# Mutations in an antibody Fv against DNA gyrase subunit A

The binder covered a mostly helical surface of DNA gyrase subunit A from Aeromicrobium duanguangcaii: a long helix bearing a tryptophan among alanines and charged residues, a nearby loop, and parts of neighbouring helices. All structures were modelled, so every effect on binding is a prediction rather than a measurement.

Target sequence: MRRHREPSHAEMLAQATDRLHIMQALDSALERWPEVSALAWEAESTEEFITQLGELLGIDETQATAVADLQLRRIPREQRAWIRAQVDEIKVELAHLRSTDPT

Starting Fv: VH: EVQLVESGGGLVKPGGSLRLSCAASGFTFSPRIFSWVRQTPEKRLEWVATILVTEGFIYFPDSVQGRFTISRDNAKNSLYLQMNSLRAEDTAVYYCARVGFLGGSPAFTSWGQGTTVTVSS VL: DIVMTQTPLSLSVTPGQPASISCKSSQSLDDYLYGNYLNWYLQKPGQSPQLLIYLASNRFSGVPDRFSGSGSGTDFTLKISRVEAEDVGVYYCLQNNMFPITFGGGTKVEIK

The predicted pose of the binder on its target:
Amino acid sequence: MRRHREPSHAEMLAQATDRLHIMQALDSALERWPEVSALAWEAESTEEFITQLGELLGIDETQATAVADLQLRRIPREQRAWIRAQVDEIKVELAHLRSTDPT
Amino acid sequence: EVQLVESGGGLVKPGGSLRLSCAASGFTFSPRIFSWVRQTPEKRLEWVATILVTEGFIYFPDSVQGRFTISRDNAKNSLYLQMNSLRAEDTAVYYCARVGFLGGSPAFTSWGQGTTVTVSS
Amino acid sequence: DIVMTQTPLSLSVTPGQPASISCKSSQSLDDYLYGNYLNWYLQKPGQSPQLLIYLASNRFSGVPDRFSGSGSGTDFTLKISRVEAEDVGVYYCLQNNMFPITFGGGTKVEIK
């Protein structure tokens, strides 16, 4: 079987970078969940909550929106560990991709 | 290429113990995620254990909780499954599998050849 | 626990003809960020399982395009557009949305 279309090295790097960008924010929010939930409880609106998340966690609006959309089922310890594990895996993949740059 | 090789299977009596090993090559073992999956004689697949990045994040289904433990030795690129208080229903081919993330979803992306455990009087 | 139900239990296909396998979950597998947490695996005779499809519809690297996955929520389908001899084996669906990770009972595909 001949190789079919695959993502380029640059595309793989960009995809992994984008995934890490979101996943790091989720991991950070879950690590500080009591603070995150307090912001949600006290906020007057979703827009205010997202702004306050950005300030609390030092994250951008895209990241804060992803945090605000987290399902409550992701908060239990086993689910948080799953997200942490994904972050660690992406970091290893990025390090590998950067070390094998074809330039 | 990624390779996983299980060993340590055998015949054991009910109530006995057995330790399975999984040797990994072709990748950096830590911080990778691994699972044990077993296949019964009826060809059903059952998840048995997952160890995440750190040993504080270990998960088992109720069917083996309290009887099985999982550990890893990053220096030896090895994963272990300690099985105690074995029962006839634990008879299966035991696979070691690497968990990879594809589009944000975990999947068993690499599997070993399996090692057979038979629990019989 | 999320129960995964596969149908049919076995399937006998004339070479070159299509095949279709159903997998139903007892709870929705949909995740707002990633889609549906449903994988398909093939175990060829004498081999270990191998990943075919992830997130319900994405082919894993090296999987021929005659394999396609579809569905959402609780109802999923794996299709083989033209079955070849190398496609013989047992097909399993799997959910990884929640622990415990659970598999369907399997669908045996044979050539007649």

Binder residues are prefixed H: (heavy chain) or L: (light chain), and target residues have no prefix. Numbering is sequential along each chain. Each trial was built on and compared with the current lead, initially the starting Fv.

Trial 1. Predicted binding with L:Y32P improved. The CDR-L1 tyrosine had hydrogen-bonded to the backbone of A66, D69 and L70 and lain against D69, L70 and Q71. Proline touched only Q71, but L:L33 now reached A66 and D69, and L:D30 gained a backbone hydrogen bond to Q71. Proline's rigidity may have positioned these neighbours. The mutation was kept.

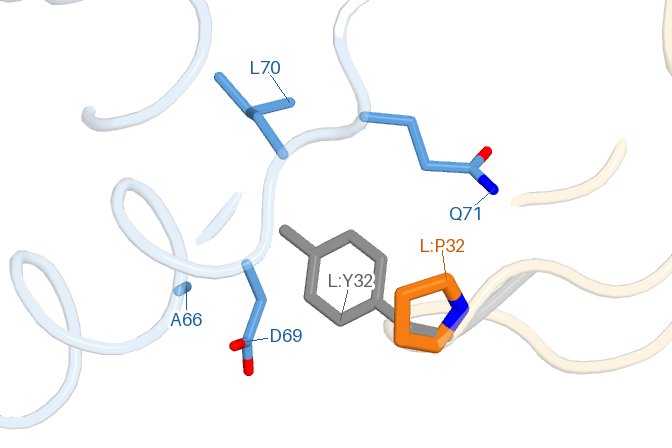
L:Y32P beside A66, D69, L70 and Q71, with the old side chain gray, the new one orange and target residues blue. Only one of the repeated predictions is pictured each time, with dashes for its possible hydrogen bonds; only those that persist from model to model count as bonds in the text.

Trial 2. H:V53I was predicted to leave the binder about as potent as the current lead. Neither side chain held a stable target contact from this CDR-H2 position, so the extra carbon probably had little to engage. H:F57 gained contact with R77, but the lead was unchanged.

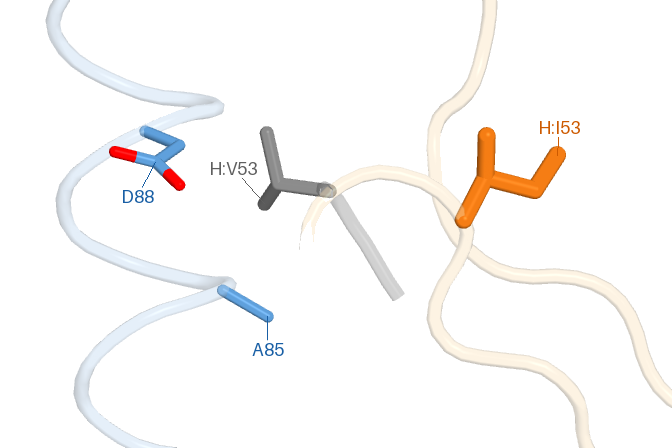
H:V53I with target residues A85 and D88.

Trial 3. With H:G100S/L:M98L applied, modelled binding was enhanced. In CDR-H3, serine grazed E89, where glycine had made no lasting contact. In CDR-L3, methionine had only brushed R73 and Q79, whereas leucine settled against R73, perhaps along its aliphatic stem. H:I33 lost contact with A85. Both mutations were carried forward, their separate contributions unknown.

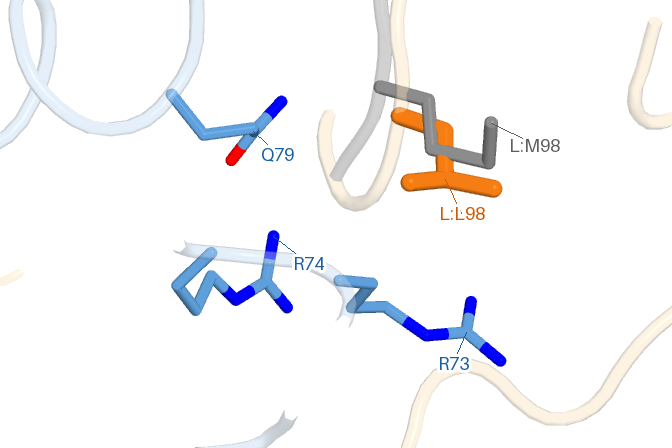
L:M98L with R73, R74 and Q79.

Trial 4. Computed binding with L:Y37Q worsened. Both side chains at this CDR-L1 position barely reached R74. However, the backbone hydrogen bonds from L:D30 to Q71 and L:N97 to R74 disappeared, while H:F57 gained contact with E78 and L:Y34 with R74. The ring may have braced the light-chain loops, and tyrosine stayed.

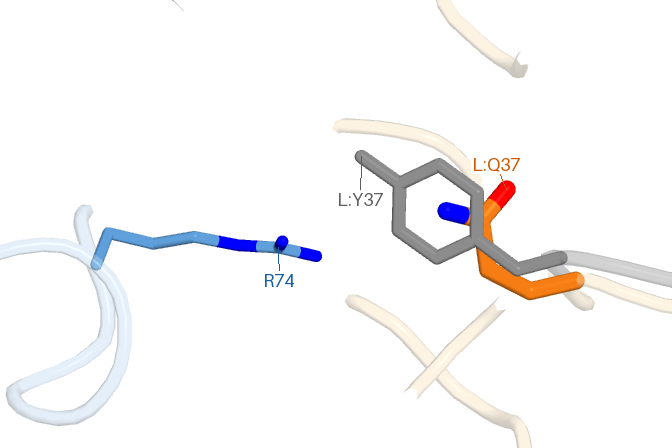
L:Y37Q beside R74.

Trial 5. H:F29Y/L:L33S was predicted to render the binder less potent. In CDR-H1, tyrosine preserved phenylalanine's packing against V92, E93 and H96. In CDR-L1, leucine had nestled among L26, A66, D69 and L70, but serine only skimmed A66 and D69. Uncovering that largely nonpolar patch seemed the likelier cost. The pair was dropped.

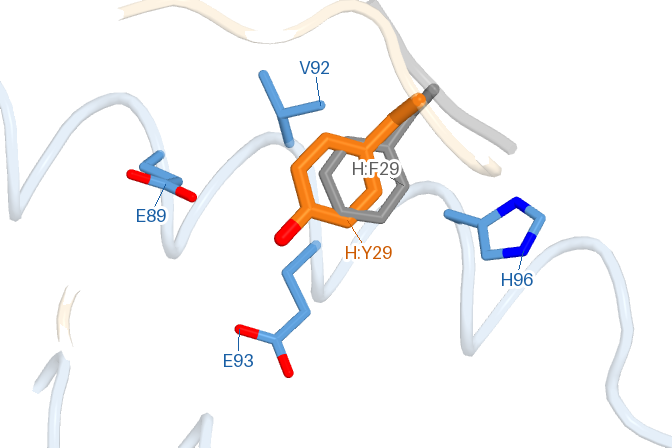
H:F29Y with E89, V92, E93 and H96.

Trial 6. With H:I33V/H:L52I applied, predicted binding was roughly maintained. The CDR-H1 valine still met W82, and the CDR-H2 isoleucine still covered A81, W82 and A85, as expected of conservative aliphatic swaps. A hydrogen bond from H:T54 to D88 and a salt bridge from H:E55 to R84 appeared without net benefit. The lead stood.

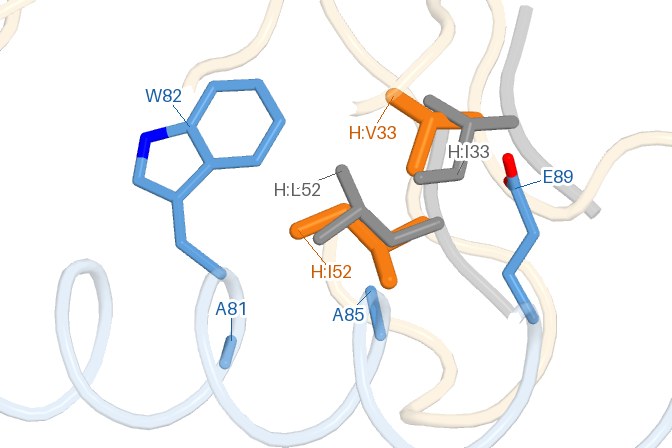
H:I33V/H:L52I with A81, W82, A85 and E89.

Trial 7. Modelled binding with L:L33A/L:R59P worsened. Alanine retained only a faint contact with D69 from leucine's patch. In CDR-L2, proline rested on target residue H4, which arginine had scarcely reached. Contacts formed between H:R32 and V92 and between L:Y34 and L26, and L:G62 made a backbone hydrogen bond to E6. Shortening L:L33 was again the suspect, though proline could have contributed. Neither was kept.

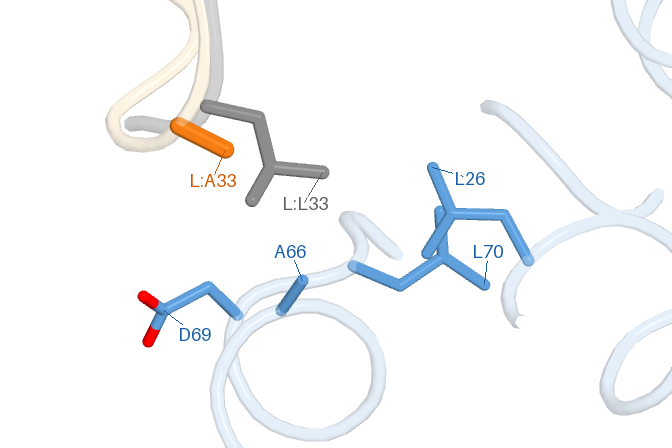
L:L33A with L26, A66, D69 and L70.

Trial 8. H:I33V/L:N97H made the binder less potent in the predictions. Valine kept its contact with W82. The CDR-L3 histidine preserved asparagine's side-chain and backbone hydrogen bonds to R74 and added packing and a hydrogen bond with R73, so the contacts did not explain the loss. Because H:I33V had been tolerated in trial 6, suspicion fell on the histidine. Both were discarded.

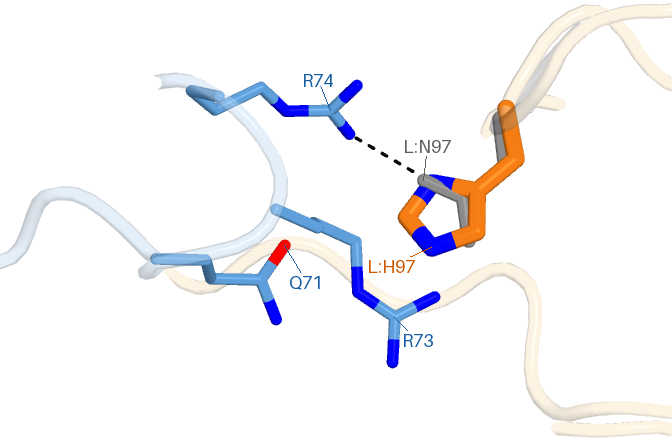
L:N97H with Q71, R73 and R74.

Trial 9. With H:R32L applied, computed binding was enhanced. This CDR-H1 arginine had formed a salt bridge with E89 in the starting design, but in the current lead it merely leaned on D88. Leucine spread across D88, E89 and V92, and H:F101 gained a backbone hydrogen bond to E89. A compact nonpolar side chain apparently fitted this helix face better, despite the surrounding acids. This variant became the lead.

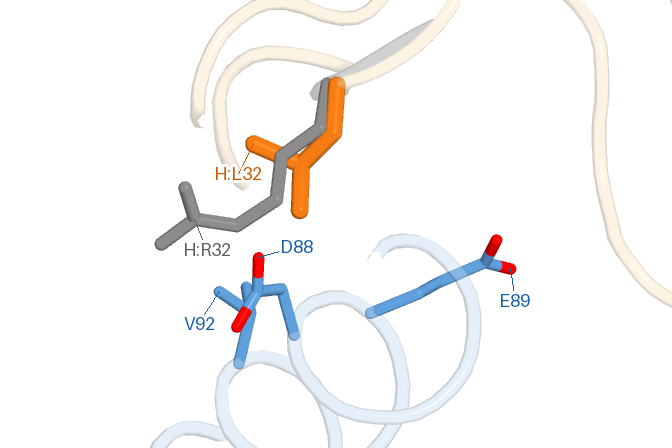
H:R32L with D88, E89 and V92.

Trial 10. Predicted binding with H:L52I/L:Y34F improved. Isoleucine covered A81, W82 and A85 as leucine had, and the CDR-L1 phenylalanine lay against M23 as tyrosine had. The unchanged contacts offered no explanation, although shedding a hydroxyl near methionine could have eased burial. Neither mutation was tested alone, and both were carried forward.

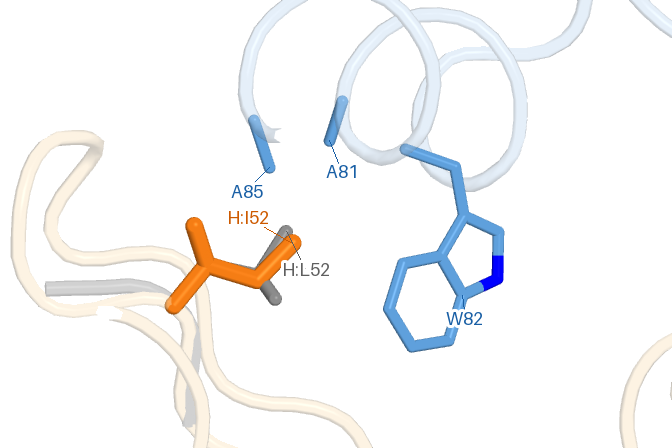
H:L52I with A81, W82 and A85.

Trial 11. H:P106Q/L:F99W was predicted to render the binder less potent. The CDR-H3 glutamine still touched W82, and the CDR-L3 tryptophan still met E78 and W82. L:D30 lost its backbone hydrogen bond to Q71, while L:D65 gained contact with R3. Either a looser CDR-H3 or crowding by the larger ring could have been responsible. The pair was rejected.

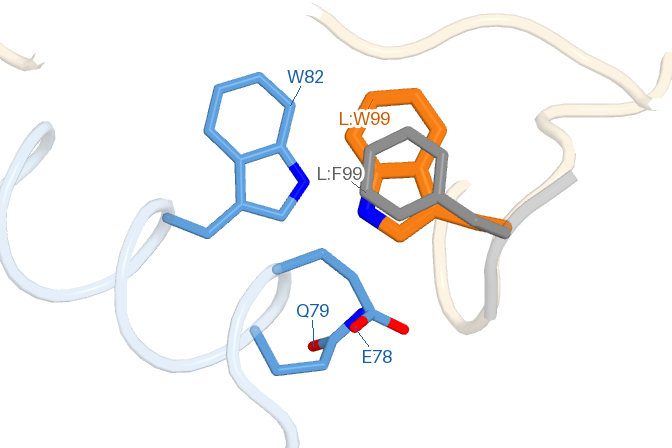
L:F99W with E78, Q79 and W82.

Trial 12. With H:T28P/L:L33I applied, modelled binding was essentially maintained. In CDR-H1, proline took over threonine's contact with H96. Isoleucine gave up A66 but held L26, D69 and L70, and L:F34 also reached L26. Unlike serine or alanine, isoleucine seemed large enough to cover the patch. The lead did not change.

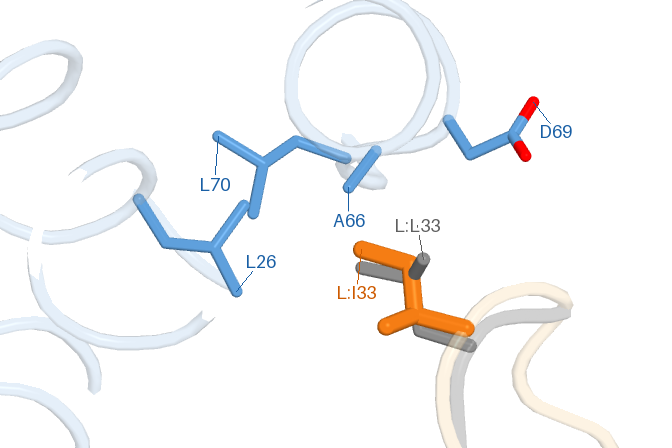
L:L33I with L26, A66, D69 and L70.

Trial 13. Computed binding with H:L102S held about level. Neither leucine nor serine engaged the target consistently from this CDR-H3 position, which probably explained the tolerance. H:S100 gained a hydrogen bond to E89 without evident benefit, and the mutation was not adopted.

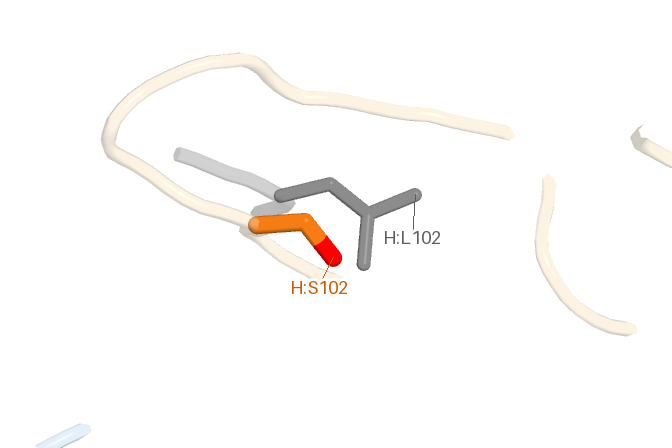
H:L102S, with no target residue near enough to be drawn.

Trial 14. H:F29Y/L:L33I left the binder about equally potent in the predictions. Tyrosine again preserved contact with V92, E93 and H96, while isoleucine kept L26, D69 and L70 but not A66. This strengthened the inference that serine had caused the loss in trial 5. The lead was retained.

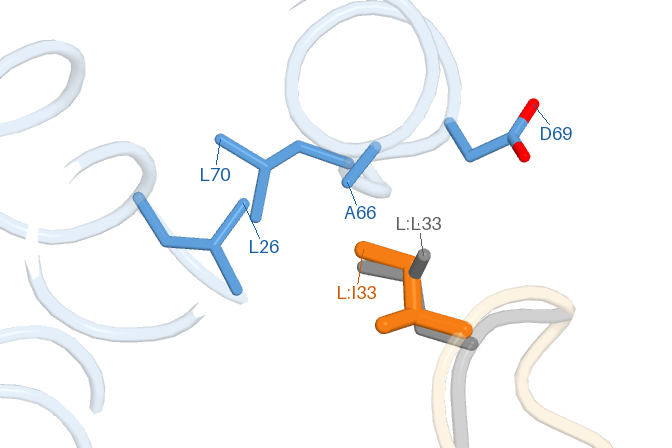
L:L33I beside L26, A66, D69 and L70.

Trial 15. With H:P106V/L:F34H applied, predicted binding was reduced. Valine maintained proline's contact with W82, but the more polar histidine hardly reached M23, against which phenylalanine had packed. Weaker nonpolar contact was one plausible cause, and losing proline's constraint, as in trial 11, was another. Neither mutation was kept.

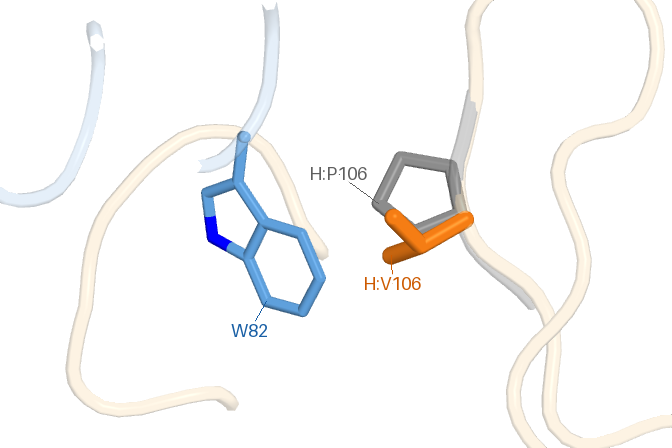
H:P106V beside W82.

The best design was the lead from trial 10, combining H:R32L/H:L52I/H:G100S with L:Y32P/L:Y34F/L:M98L. It was predicted to bind far better than the starting Fv, and its interface was modelled with confidence.

Final Fv: VH: EVQLVESGGGLVKPGGSLRLSCAASGFTFSPLIFSWVRQTPEKRLEWVATIIVTEGFIYFPDSVQGRFTISRDNAKNSLYLQMNSLRAEDTAVYYCARVSFLGGSPAFTSWGQGTTVTVSS VL: DIVMTQTPLSLSVTPGQPASISCKSSQSLDDPLFGNYLNWYLQKPGQSPQLLIYLASNRFSGVPDRFSGSGSGTDFTLKISRVEAEDVGVYYCLQNNLFPITFGGGTKVEIK

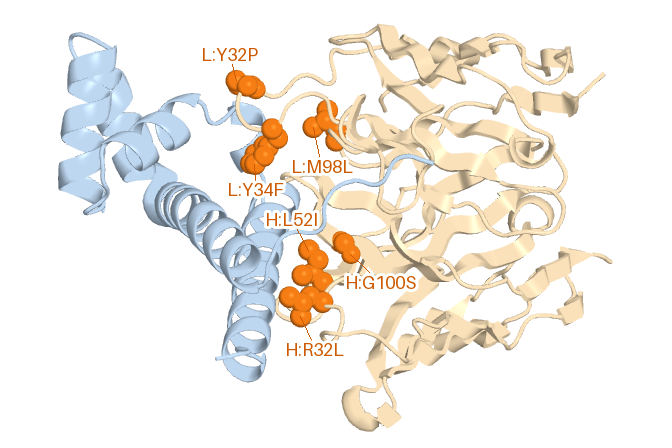
The final complex, with the target pale blue, the binder pale orange and side chains that differ from the start as orange spheres.

Along the target's long helix, the predictions favored nonpolar coverage. Aliphatic H:I33, H:I52, H:V99 and H:P106 and aromatic H:F101 and L:F99 surrounded W82. Farther along, leucine was preferred to arginine at H:32, and an aromatic ring at H:29 covered V92, E93 and H96.

On the light chain, they favored proline at L:32 beside Q71 and leucine or isoleucine at L:33 against L26 and L70. Phenylalanine at L:34 on M23 and leucine at L:98 on R73 each arrived in a favorable pair. R74 was held by polar partners, through a salt bridge from L:D31 and hydrogen bonds from L:N97.

The predictions disfavored glutamine at L:37. Paired mutations also argued, less certainly, against small residues at L:33, histidine at L:34 or L:97, tryptophan at L:99 and replacing H:P106. Extra hydrogen bonds alone were an unreliable guide to better predicted binding.